# Editing a nanobody against a Nocardia GFA family protein

A phenylalanine in a loop marks this site on the target, a GFA family protein from Nocardia sp. NBC_01388. The binder, a nanobody, gathers side chains around its ring. All structures and outcomes here are computed predictions, not measurements.

Target: MDGKFLSSVLGAQQLRSQVDGGCLCGNIRFSATGAPDFPHLCSCEHCQRLSGAPVMSWVSFPSEGFEWTGPGGEPTWFETFPQICRGFCPSCGSTMASKGDEEGLVGVTMMSLDDHTSLVPERQSFRPNAVPWLPIVGAQD

Starting nanobody: QVQLVESGGGLVQAGGSLRLSCAASGFTGRSYVLYWYRQAPGKEREWVAAIDLGGGHTEYADSVKGRFTISRDNAKNTVYLQMNSLKPEDTAVYYCYVDDSRDYWGQGTQVTVSA

Numbering is sequential along each chain, not by antibody convention. Binder residues Val33, Tyr35, Ala50, Asp52, His57 and Glu59 surround the ring, target Phe126, while aspartates in the CDR3 loop pair with target Arg123 and Arg127. Each candidate edits the template, the best binder so far, and is compared with it.

## Histidine in place of Tyr35

This candidate is predicted to bind far more loosely. In CDR1, Tyr35 lies against target Phe126 and Pro128 and hydrogen-bonds to the Phe126 backbone. Histidine may be too short to reach, but the candidate has no reliable modelled placement to check.

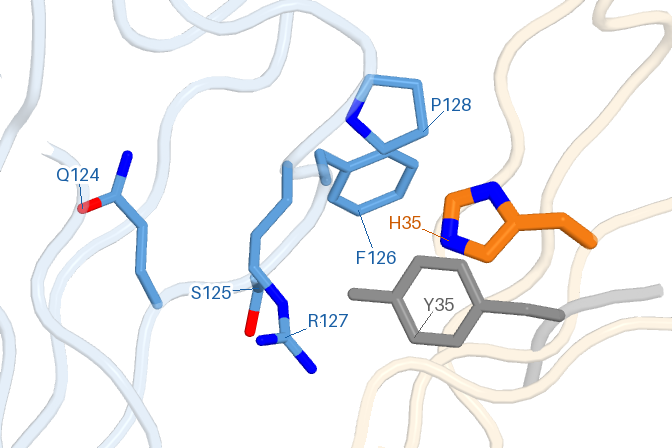
Histidine (orange) in place of Tyr35 (gray), with target residues Gln124 through Pro128 in blue. The close-ups each come from a single predicted structure, whose polar contacts are dashed; the description keeps to bonds found in a majority of the models.

## Lysine in place of Gly54, serine in place of Gly55

The takeaway for this CDR2 pair is that predicted binding improves. Position 55 trades a backbone hydrogen bond to target Asp101 for packing against target Ile84, while Lys54 only grazes target Asp101 and Glu102. The new packing may help, though this candidate cannot separate the edits. Both enter the template.

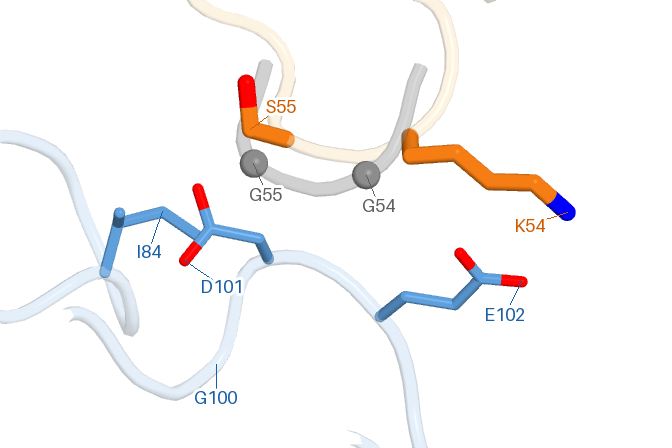
Lysine and serine in place of Gly54 and Gly55, with target Ile84, Asp101 and Glu102.

## Tryptophan in place of Tyr32

As for this edit, predicted binding is unaffected. Either ring merely brushes target Glu102, so the larger one apparently finds nothing more to cover. Tyr32 stays.

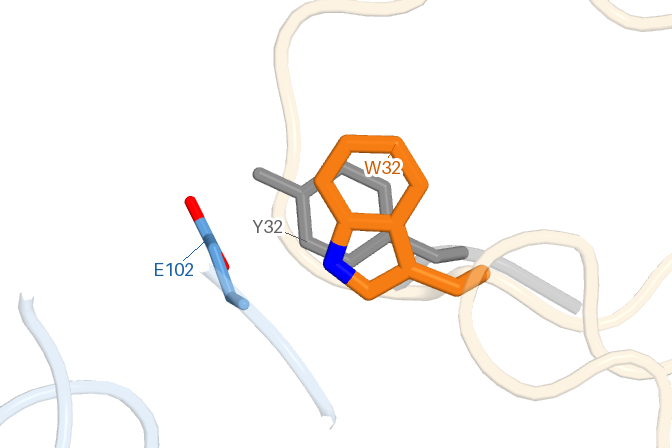
Tryptophan in place of Tyr32, with target Glu102.

## Proline in place of Thr58

This candidate is predicted to bind more tightly. Thr58 has no lasting target contact, whereas proline rests against target Phe81. Its nonpolar ring suits an aromatic neighbour, which plausibly outweighs the loss of a backbone hydrogen bond between binder Ser101 and target Arg123. Pro58 joins the template.

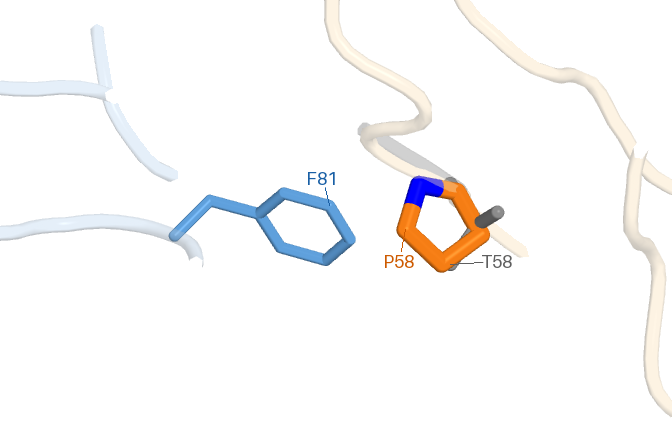
Proline in place of Thr58, with target Phe81.

## Tyrosine in place of Gly29

The takeaway here is that modelled binding holds steady. Unlike glycine, tyrosine reaches target Arg123, and binder Asp99 and Ser101 regain contacts with that arginine. These additions bring no evident benefit, and the template keeps Gly29.

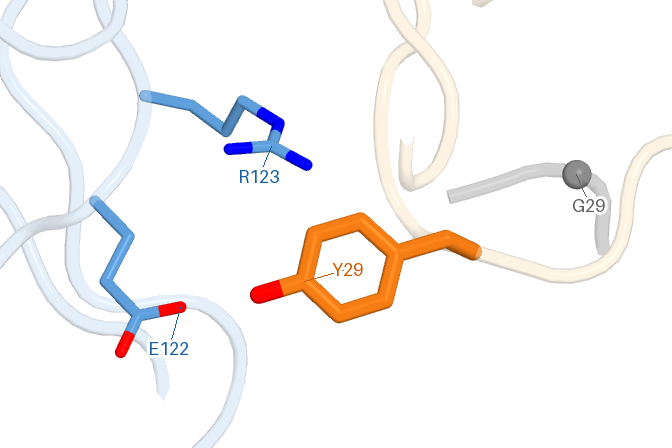
Tyrosine in place of Gly29, with target Glu122 and Arg123 and the old binder overlaid on the new pose.

## Lysine in place of Arg30

With this edit, predicted binding is essentially unchanged. Lysine preserves the salt bridge to target Asp37 and adds contact with target Phe38. Either positive side chain seems to serve, and Arg30 remains.

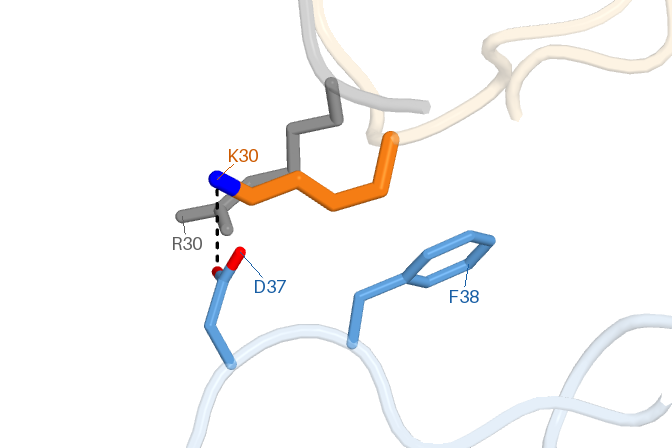
Lysine in place of Arg30, with target Asp37 and Phe38 and the old binder overlaid on the new pose.

## Arginine in place of Lys54

In computed binding, this candidate is probably indistinguishable from the template. Lysine now lies against target Glu102; arginine forms a salt bridge there and also meets target Asp101. The cost of drawing charges out of water may offset their attraction. Lys54 stays.

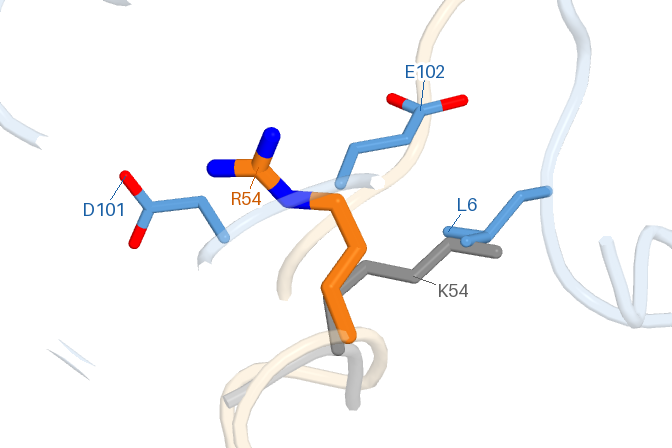
Arginine in place of Lys54, with target Leu6, Asp101 and Glu102.

## Serine in place of Gly29

The upshot is that predicted binding holds steady. Neither residue engages the target consistently. Elsewhere, binder Arg30 loses its salt bridge to target Asp37, while binder Asp103 escapes the like charge of target Asp141, changes that might cancel. Serine is not adopted.

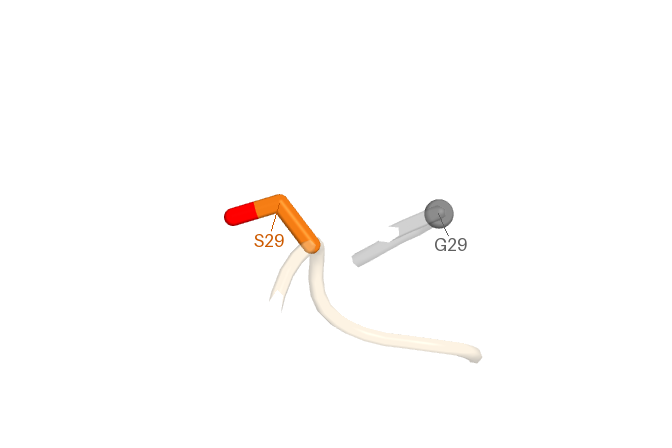
Serine in place of Gly29, with no target residue near enough to draw.

## Aspartate in place of Ser55, asparagine in place of Ser101

With this pair, predicted binding suffers. Asp55 still meets target Ile84, but Asn101 gives up serine's glancing contact with target Arg123, and among other shifts binder His57 leaves target Phe126. A negative charge near target Asp101 may be unwelcome, although either edit could be responsible. Both are dropped.

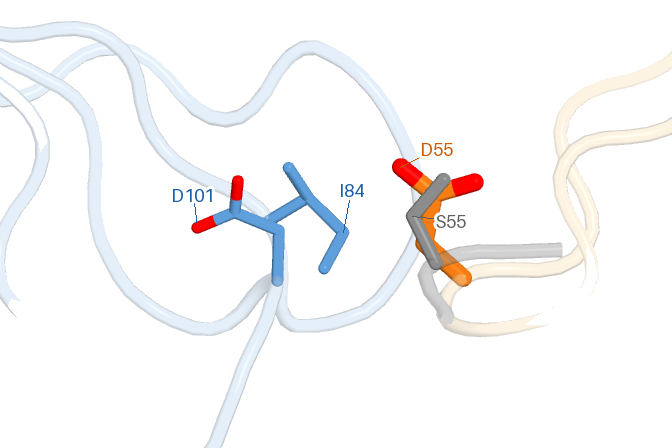
Aspartate in place of Ser55, with target Ile84 and Asp101.

## Lysine in place of Tyr35, asparagine in place of Glu59

This candidate is expected to bind far more weakly. It removes the tyrosine's hold on target Phe126 and Pro128, along with a glutamate that contacts target Cys44, Glu45 and Phe126 and hydrogen-bonds to the Glu45 backbone. No dependable pose emerges. The earlier histidine result casts suspicion on position 35, but the share due to Asn59 is unknown. Neither edit is kept.

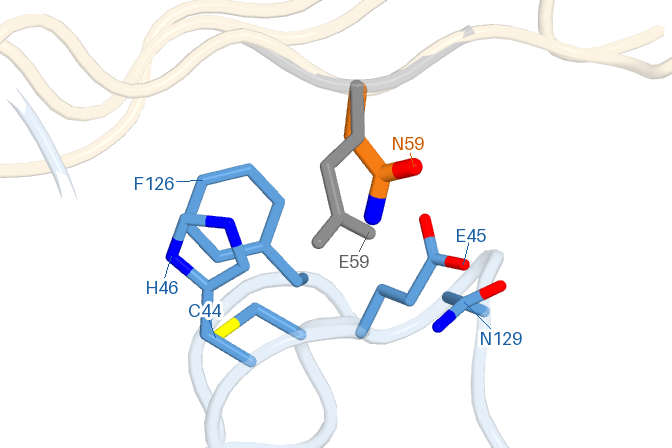
Asparagine in place of Glu59, overlaid on the earlier design's pose, with target Cys44, Glu45, His46 and Phe126.

## Tyrosine in place of His57

The takeaway for this edit is better predicted binding. Tyrosine retains histidine's contacts with target Cys44, His46 and Phe126 and extends to target Phe81, which binder Pro58 already touches. The longer aromatic side chain probably fills the space among these residues more fully. Tyr57 enters the template.

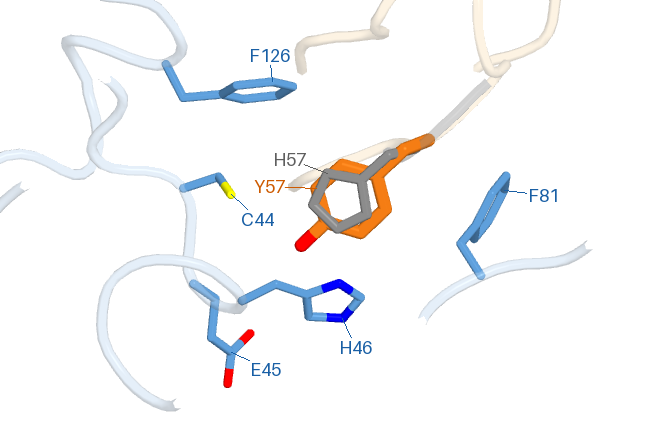
Tyrosine in place of His57, with target Cys44, His46, Phe81 and Phe126.

## Arginine in place of Ser31

As for this edit, modelled binding is unaffected. Serine skims target Arg123, whereas arginine forms salt bridges with target Asp37 and Glu102 and meets target Phe38. Binder Asp100 also pairs with Arg123, but binder Arg30 loses Phe38, so the gain may be partly an exchange. Ser31 stays.

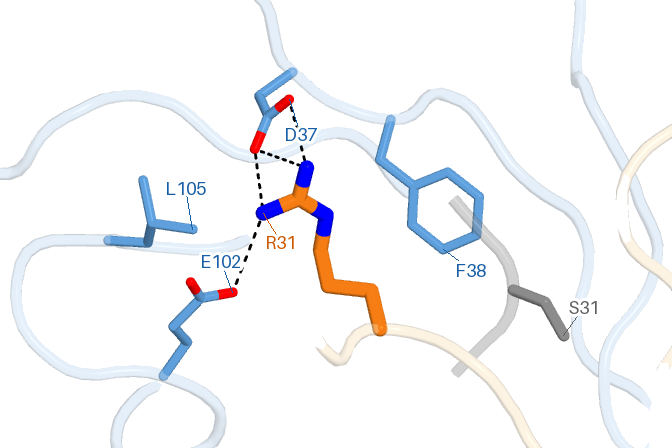
Arginine in place of Ser31, with target Asp37, Phe38 and Glu102 and the old binder overlaid on the new pose.

## Isoleucine in place of Leu53

This candidate is predicted to bind much like the template. Neither isomer makes sustained contact with the target, so the altered branching presumably matters little. Leu53 remains.

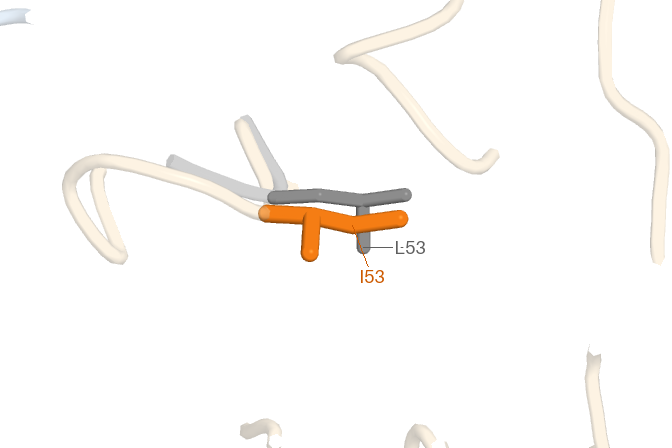
Isoleucine in place of Leu53, with no target residue near enough to draw.

## Serine in place of Gly29, proline in place of Arg102

The upshot for this pair is that computed binding holds steady. Neither position holds the target before or after. Binder Asp100 gains a salt bridge to target Arg123 and binder Arg30 leaves target Phe38. The template is unchanged.

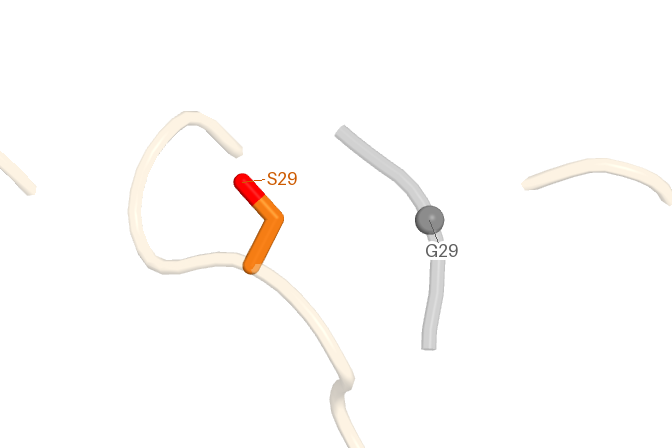
Serine in place of Gly29, with the old binder overlaid on the new pose and no target residue in range.

## Glycine in place of Lys54

With this reversion, predicted binding is unaffected. In the current template, lysine packs and forms a salt bridge with target Glu102; glycine scarcely reaches target Asp101. The bridge thus seems dispensable, which suggests that Ser55 supplied the earlier paired gain. The template retains Lys54.

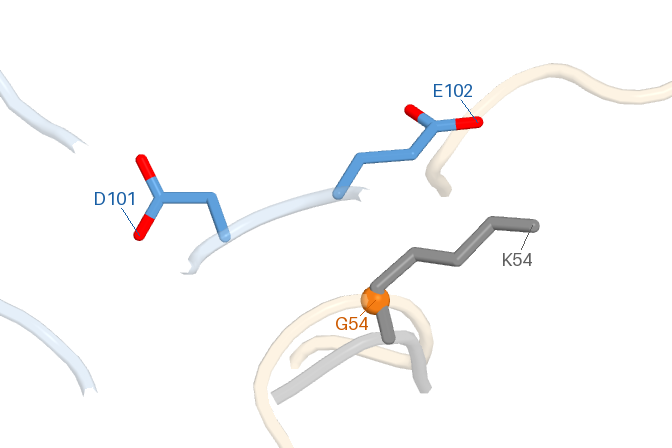
Glycine in place of Lys54, with target Asp101 and Glu102.

## Phenylalanine in place of Tyr35

This candidate is predicted to bind far more loosely. The ring still sits against target Phe126 and Pro128, but without the hydroxyl, the hydrogen bond to the Phe126 backbone disappears. Losing that bond is the likeliest cause, consistent with the histidine and lysine candidates. Tyr35 stays.

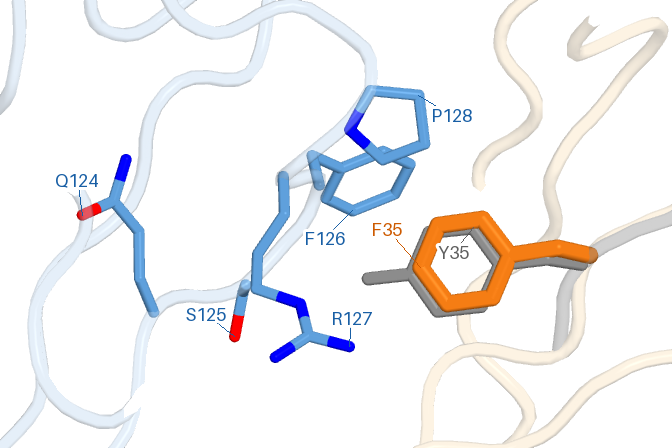
Phenylalanine in place of Tyr35, with target Gln124 through Pro128.

## What the target wants from a binder

The best design carries Lys54, Ser55, Tyr57 and Pro58, all in CDR2, and is predicted to bind far better than the starting nanobody.

Final nanobody: QVQLVESGGGLVQAGGSLRLSCAASGFTGRSYVLYWYRQAPGKEREWVAAIDLKSGYPEYADSVKGRFTISRDNAKNTVYLQMNSLKPEDTAVYYCYVDDSRDYWGQGTQVTVSA

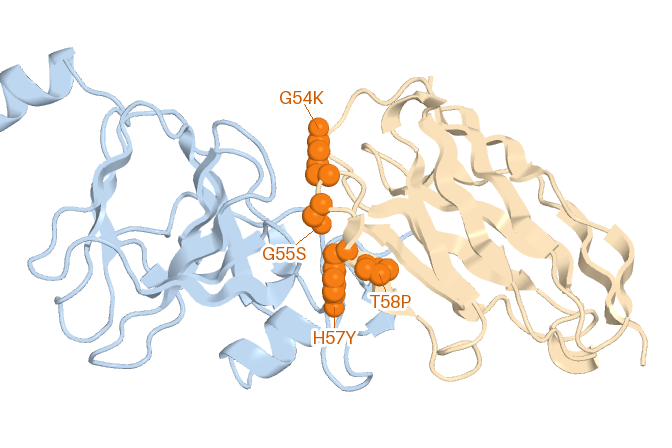
The final complex, with the target pale blue, the binder pale orange and the changed side chains as orange spheres.

Above all, the predictions favor tyrosine at binder position 35, with a ring for target Phe126 and Pro128 and a hydroxyl for the backbone. They also favor extending CDR2 across nonpolar surface: tyrosine at 57 and proline at 58 against target Phe81, and probably a small, neutral serine at 55 against target Ile84. Binder Glu59 belongs to this core, though it is never tested alone.

Added salt bridges from binder positions 31 and 54 and added bulk at 29 and 32 bring no predicted gain. The changes to avoid are replacing Tyr35, even with phenylalanine, and, less certainly, placing a negative charge at position 55.